The target was a pyridoxamine 5'-phosphate oxidase N-terminal domain-containing protein from Campylobacterales.

Target sequence: MNKLTNEEIIDAFKTFPKDKFSLTLSTTSKDNEPLTSYSPFVEDDNKFYVVMSSALPHYKNIEDTLKAHVFLIEDEKDASHIYARKRLYFSASCKIVEGEKYFELFDKRYGDNLSFIRKMKDFKIVELTPKDKSLVLGFGAAYLMNEEGKLIEKNISHK

Starting minibinder sequence: NEERAERAAANVFRGILAELDLDDAQAEEKIQALADFLREKGFSPAFVERVVRRLRRIWREHKQ

Here is the predicted structure of the unmutated complex.
């Protein structure tokens, strides 16, 4: 079995999100209550953008803490082994953004399916700026990338 | 086409009702946002009024 080069690993970080259309979010309330939710997303310029109603708890958590944890994982049916599901995850800082250009990113990816939301004043777009990212491609294939896009110390233990 | 657009608007509205706890004013705001979107897409006033009536019916049934 051939070992991946650093360039192949860096490419895997870039390509893993491209066939995913929603991501899982972890947020916390001010009282440290965890919440798992999900959102459609787009990627642009090394950032992720999600859309959500401001009436929902995950928006309130983001508004209060400006932090989220992002989780992207291959479907169970596609996994070679249930304990070796390919996945990408990272902590992110959050920023609530405004402007038609952000809705246009979603239009590019989702077409008319989500274009209604620009008419609804409670739907907000949140910019997620990744910190260090973790990518798992299988058993013994765990990688870490810093904010500058450089591979750093490989994780030898898996969660 | 109008048939697909009406179904899509109804499905979007039902999805919103499943996620959010709205009062009457908030429901009407969502209905009017969907109507505005359809007007911008060039659908006729008569069609838009038909969709609004359907969305208002969905809201009334949801409240029961």
């Amino acid at each position: 079995m051939n070992k991946l080069t650093n360039e192949e690993i860096i490419d895997a970080f870039k390509t893993f999100p491209k066939d995913k259309f929603s991501l899982t979010l972890s947020t916390t309330s001010k009282d440290n209550e965890p919440l798992t939710s999900y959102s459609p997303f787009v990627e642009d310029d090394n950032k992720f953008y999600v859309v959500m109603s401001s009436a929902l708890p995950h928006y309130k958590n983001i508004e209060d803490t400006l932090k989220a944890h992002v989780f992207l994982i291959e479907d169970e049916k596609d996994a070679s082994h249930i304990y070796a599901r390919k996945r990408l995850y990272f902590s992110a800082s959050c920023k609530i953004v405004e402007g038609e250009k952000y809705f246009e990113l979603f239009d590019k990816r989702y077409g008319d399916n989500l274009s209604f939301i620009r008419k609804m004043k409670d739907f907000k777009i949140v910019e997620l700026t990744p910190k260090d990212k973790s990518l798992v491609l299988g058993f013994g294939a765990a990688y870490l990338m810093n904010e500058e896009g450089k591979l750093i110390e490989k994780n030898i233990s898996h969660k | 086409n109008e048939e697909r657009a009406e179904r899509a608007a109804a499905n979007v509205f039902r999805g919103i009702l499943a996620e959010l706890d709205l009062d009457d004013a908030q429901a009407e705001e969502k209905i009017q946002a969907l109507a505005d979107f359809l007007r911008e897409k060039g659908f006729s006033p008569a069609f838009v009024e038909r969709v609004v009536r359907r969305l208002r019916r969905i809201w009334r049934e949801h409240k029961q």

All structures and binding outcomes here were computed rather than measured.

Where Val12→Leu was made in the binder's first helix, predicted affinity climbed. Valine had touched only the target's Phe116, whereas leucine also reached Ile117, and its extra carbon probably filled this hydrophobic patch better. Elsewhere, binder Ile16 gained contact with target Phe123 and binder Phe37 with target Arg118, while binder Lys41 lost its salt bridge to target Asp112. This candidate became the parent.

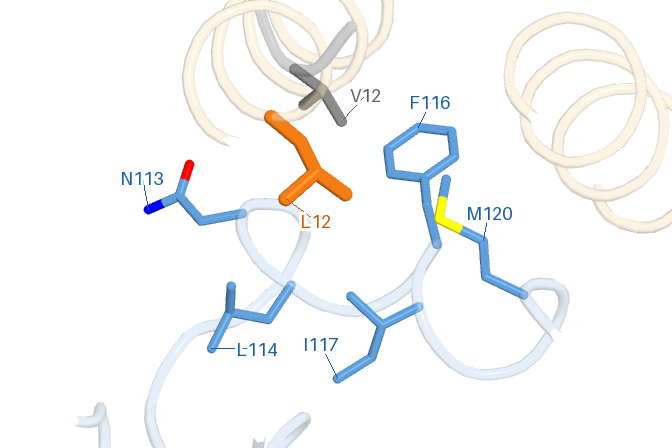
Val12→Leu beside target Leu114, Phe116 and Ile117, with the old side chain gray, the new one orange and target residues blue. Here and below, any dashes link polar atoms that lie close in one sampled model; the text counts only contacts that most of the models share.

Once Arg4→Phe was made, the binder was predicted to grip the target far more loosely than the parent did. Arg4, early in the first helix, had only grazed the target's Asp112, and the candidate could not be placed reliably on the target. Trading a positive charge for an aromatic ring near that carboxylate may have been costly, though so faint a contact hardly explained the size of the loss.

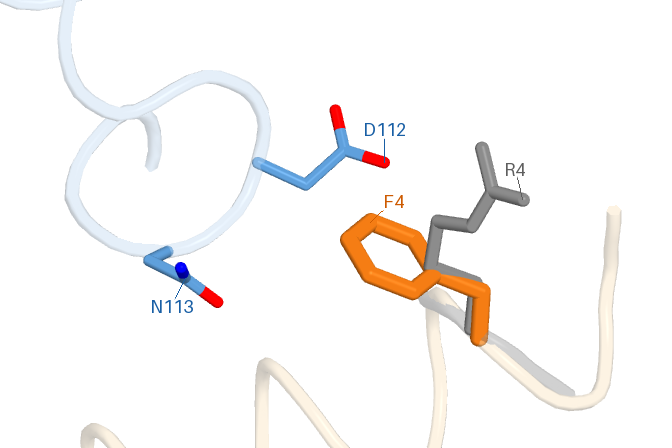
Arg4→Phe laid onto the parent's pose, near target Asp112 and Asn113.

With Leu12→Phe, the binder was expected to bind about as well as before. The ring kept leucine's contacts with target Phe116 and Ile117 and added Leu114 and Met120. Binder Ala8 also met target Phe116 and binder Ala33 met target Met120, while binder Glu40 stopped packing against target Lys119. The position seemed to have room for a larger hydrophobic group without rewarding it, and Leu12 stayed.

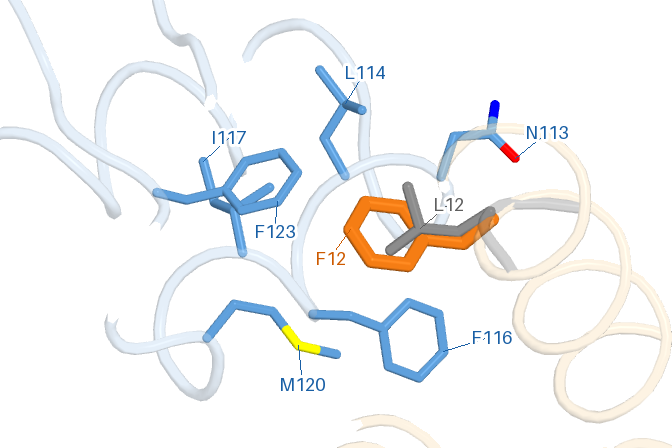
Leu12→Phe among target Leu114, Phe116, Ile117 and Met120.

Predicted binding after Ala8→Lys was worse than the parent's. This first-helix alanine had rested against the target's Asp112, and lysine formed a salt bridge with it. However, binder Leu12, Ile16 and Phe37 lost their respective contacts with target Ile117, Phe123 and Arg118. Accommodating the long side chain may have shifted the binder, costing more in packing than the charge pair returned.

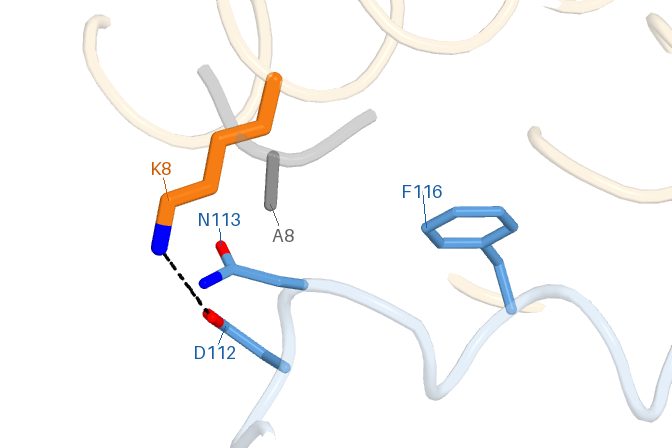
Ala8→Lys with target Asp112, Asn113 and Phe116.

Where Leu20→Arg and Phe37→Gln were made together, computed affinity fell sharply, and no dependable complex emerged. In the parent, Leu20 in the binder's loop had lain against target Ser53 and Leu56, while Phe37 in its second helix had covered target Ser115, Phe116, Arg118 and Lys119. Both mutations put polar groups where hydrophobic ones had packed, and either or both could have caused the loss.

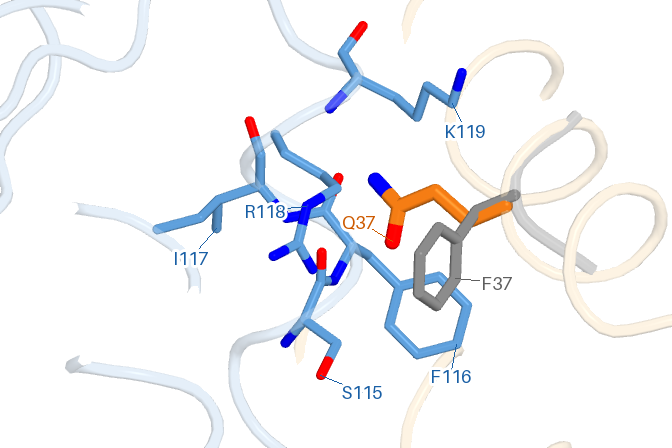
Phe37→Gln superimposed on the parent's pose, with target Ser115, Phe116, Arg118 and Lys119.

Once Ile16→Phe was made in the first helix, the modelled grip was looser than the parent's. Isoleucine had fitted against the target's Met120 and Phe123, but the candidate's placement was too uncertain to assign new contacts. Since both side chains are hydrophobic, the likelier problem was shape, with a rigid ring too large for the space.

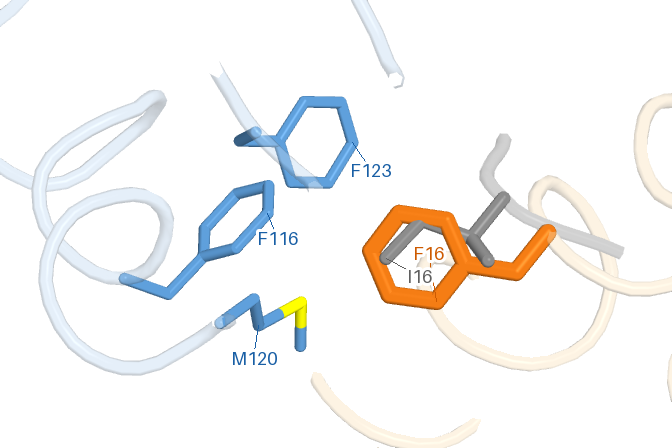
Ile16→Phe next to target Phe116, Met120 and Phe123.

With Phe37→Pro and Leu38→Pro, the binder was predicted to bind far less avidly and had no trustworthy position on the target. Both original residues had touched target Phe116, and Phe37 had also spanned its neighbors. Proline lacks the backbone NH needed for helical hydrogen bonding, so two in succession probably distorted the second helix as well as removing that packing.

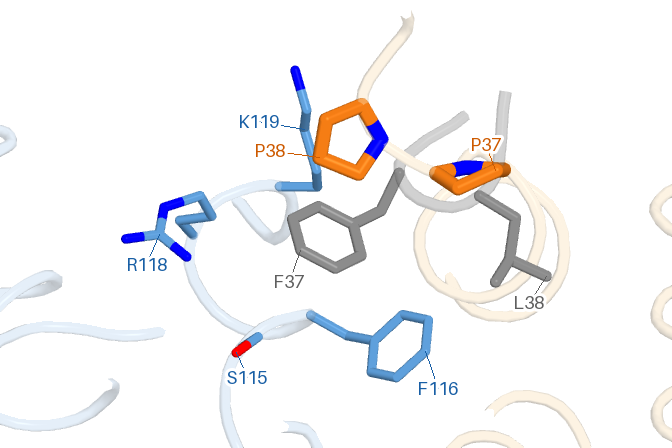
Phe37→Pro and Leu38→Pro overlaid on the parent's pose, near target Phe116, Arg118 and Lys119.

Computed binding after Asp36→Trp was weaker than the parent's. The aspartate, in the second helix, had only brushed the target's Lys119, and the tryptophan candidate gave no reliable binding geometry. Losing a negative charge near that lysine, or adding bulk at the edge of the interface, may have hurt, but the contacts did not settle it.

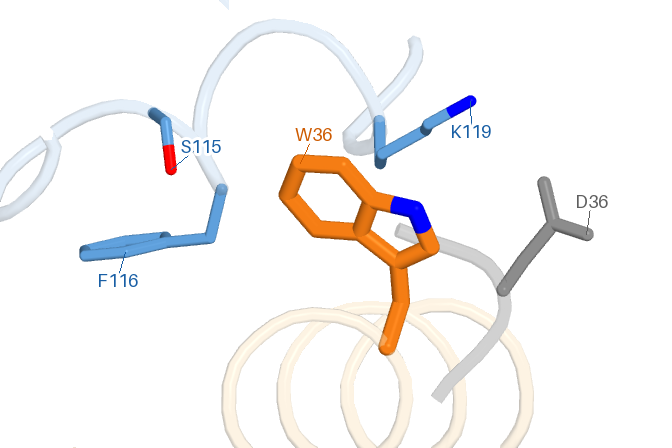
Asp36→Trp alongside target Ser115, Phe116 and Lys119.

Where Ala33→Gln was made in the second helix, predicted affinity dropped. Alanine had sat against target Lys119, whereas glutamine lay against target Met120, and binder Glu40 lost its packing with that lysine too. A small residue here probably let the helix approach the target more closely.

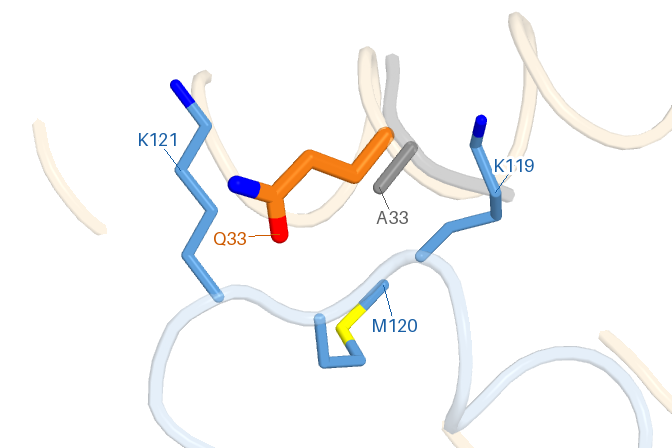
Ala33→Gln facing target Lys119, Met120 and Lys121.

Once Ala33→Arg and Leu34→Ile were made, the binder was expected to hold the target more loosely than the parent did, and its placement became uncertain. Ala33 had contacted target Lys119, and Leu34 had contacted target Phe116 and Met120. Arginine brought bulk and positive charge near a lysine, while isoleucine's branch close to the backbone could have altered the hydrophobic fit. Neither mutation was tested alone.

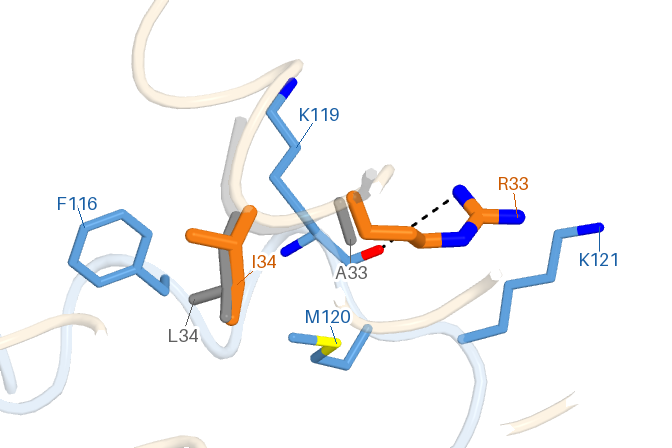
Ala33→Arg and Leu34→Ile with target Phe116, Lys119 and Met120.

With Ile16→Phe and Leu38→Phe, the binder was modelled as binding much less avidly, without a credible bound arrangement. Ile16 had met target Met120 and Phe123, and Leu38 had met target Phe116. The loss exceeded that from Ile16→Phe alone, suggesting that a ring at position 38 added crowding, at least in this combination.

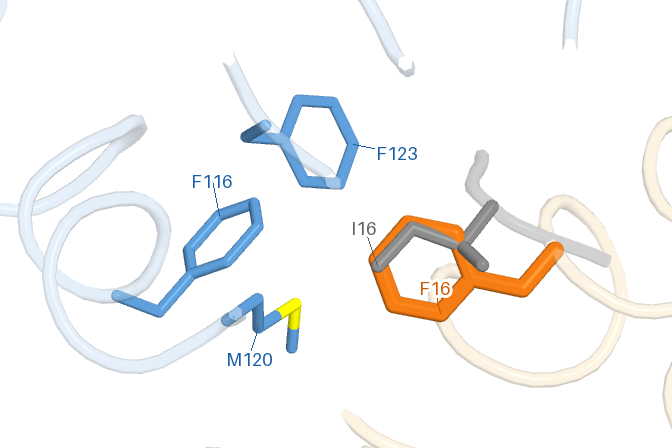
Ile16→Phe in the paired candidate, near target Phe116, Met120 and Phe123.

Predicted binding after Leu12→Met and Phe37→Met was far worse than the parent's, and the new contacts could not be established. Leu12 and Phe37 had both packed against target Phe116, one from each helix. Methionine preserved hydrophobicity, but its flexible chain may have been a poor substitute for the branched shape, the ring or both.

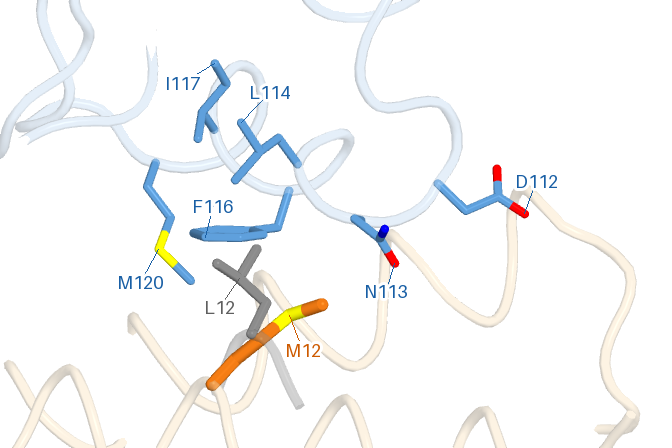
Leu12→Met beside target Leu114, Phe116 and Ile117.

Where Ala5→Met was made in the first helix, computed affinity rose. Alanine had scarcely reached the target's Phe116, whereas methionine packed against both that ring and target Asp112. Binder Arg4 also gained a salt bridge to the same aspartate. The longer side chain appeared to extend the interface toward the binder's N-terminus, and this candidate, carrying Met5 and Leu12, became the parent.

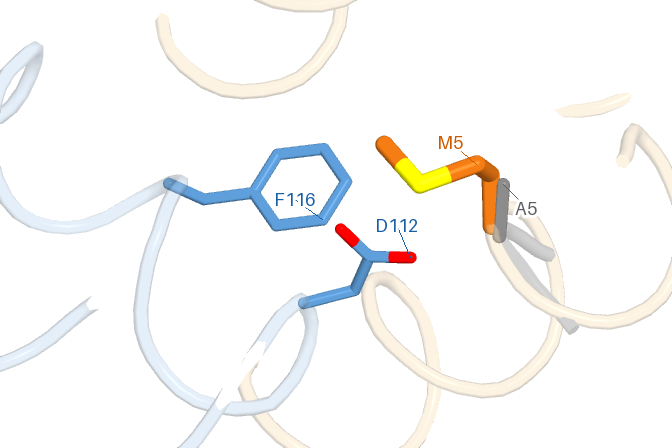
Ala5→Met with target Asp112 and Phe116.

Once Ala8→Met was made, the binder was predicted to grip more loosely than the new parent. Methionine kept alanine's contact with target Asp112 and added Asn113, so the contacts alone did not explain the decline. Together with the earlier lysine result, it suggested that long side chains fitted poorly here, charged or not.

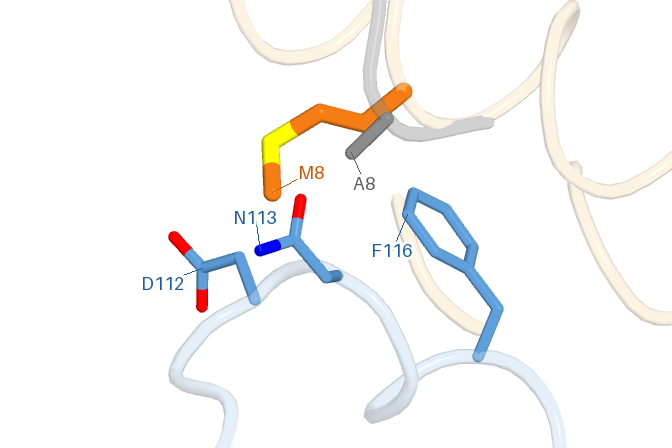
Ala8→Met near target Asp112, Asn113 and Phe116.

With Leu34→Phe and Phe37→Glu in the second helix, the binder was expected to bind far more avidly. Phe34 kept leucine's partners, target Phe116 and Met120, while offering a broader surface. Glu37 gave up target Ser115 but still lay against Phe116, Arg118 and Lys119, and it formed a salt bridge with Arg118. Binder Leu12 also reached target Leu114, and binder Asp36 settled against target Lys119. Fuller packing and the new charge pair plausibly both helped, though their shares were not separated. Both mutations passed into the parent.

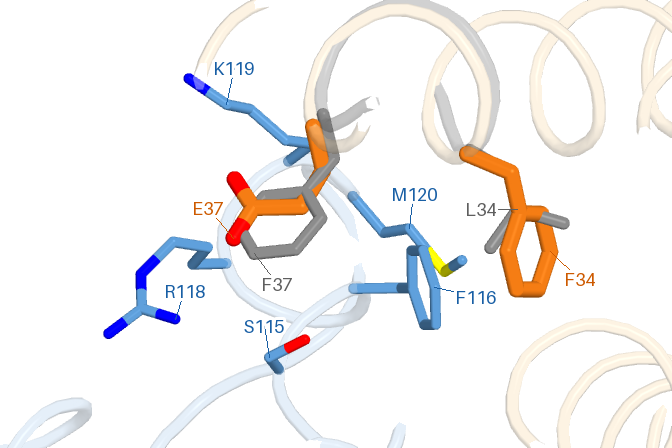
Leu34→Phe and Phe37→Glu among target Phe116, Arg118, Lys119 and Met120.

Modelled binding after Glu37→Asp was worse than the parent's. Aspartate still touched target Phe116 and Lys119 but lost both the packing and the salt bridge with target Arg118, which now had the like charge of binder Lys41 close by. Because the mutation kept the charge and removed one methylene, glutamate's reach appeared to matter, and Glu37 was retained.

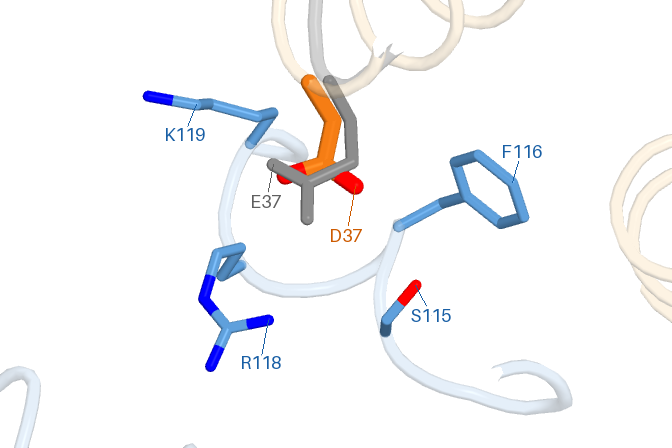
Glu37→Asp next to target Phe116, Arg118 and Lys119.

The best design overall carried Ala5→Met, Val12→Leu, Leu34→Phe and Phe37→Glu. It was predicted to bind far better than the starting design, with a confidently modelled interface.

Final sequence: NEERMERAAANLFRGILAELDLDDAQAEEKIQAFADELREKGFSPAFVERVVRRLRRIWREHKQ

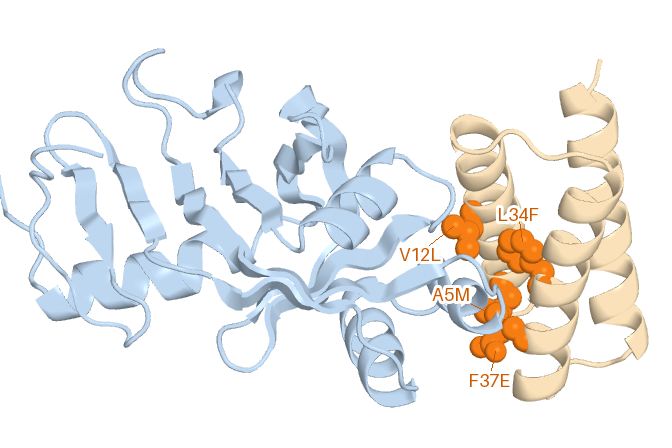
The whole final complex, with the target pale blue, the binder pale orange and side chains that differ from the start as orange spheres.

The predictions favored a binder that gathered hydrophobic side chains from both helices around the target's Phe116 and Met120. Binder Met5, Ala9, Leu12, Phe34 and Leu38 met the former, and Ile16, Ala33 and Phe34 met the latter, while the binder's Leu20 covered target Ser53 and Leu56. Position 5 did better with methionine than alanine, and position 12 with leucine than valine, with no further gain from phenylalanine. Complementary charges bordered this core, pairing binder Lys30 with target Asp122, binder Glu40 with target Lys119 and binder Glu37 with target Arg118. Alongside Phe34, position 37 favored an acid long enough to reach that arginine.

The predictions argued against enlarging binder Ala8 or Ala33, placing aromatic rings at positions 4, 16 or 36, and putting prolines in the second helix. The evidence against Arg20, Ile34, Phe38, Met12, Gln37 and Met37 in the binder was less direct, since each appeared only in a pair. An added contact or salt bridge was not enough on its own to improve predicted binding, and the favored mutations were those that also kept close packing around target Phe116.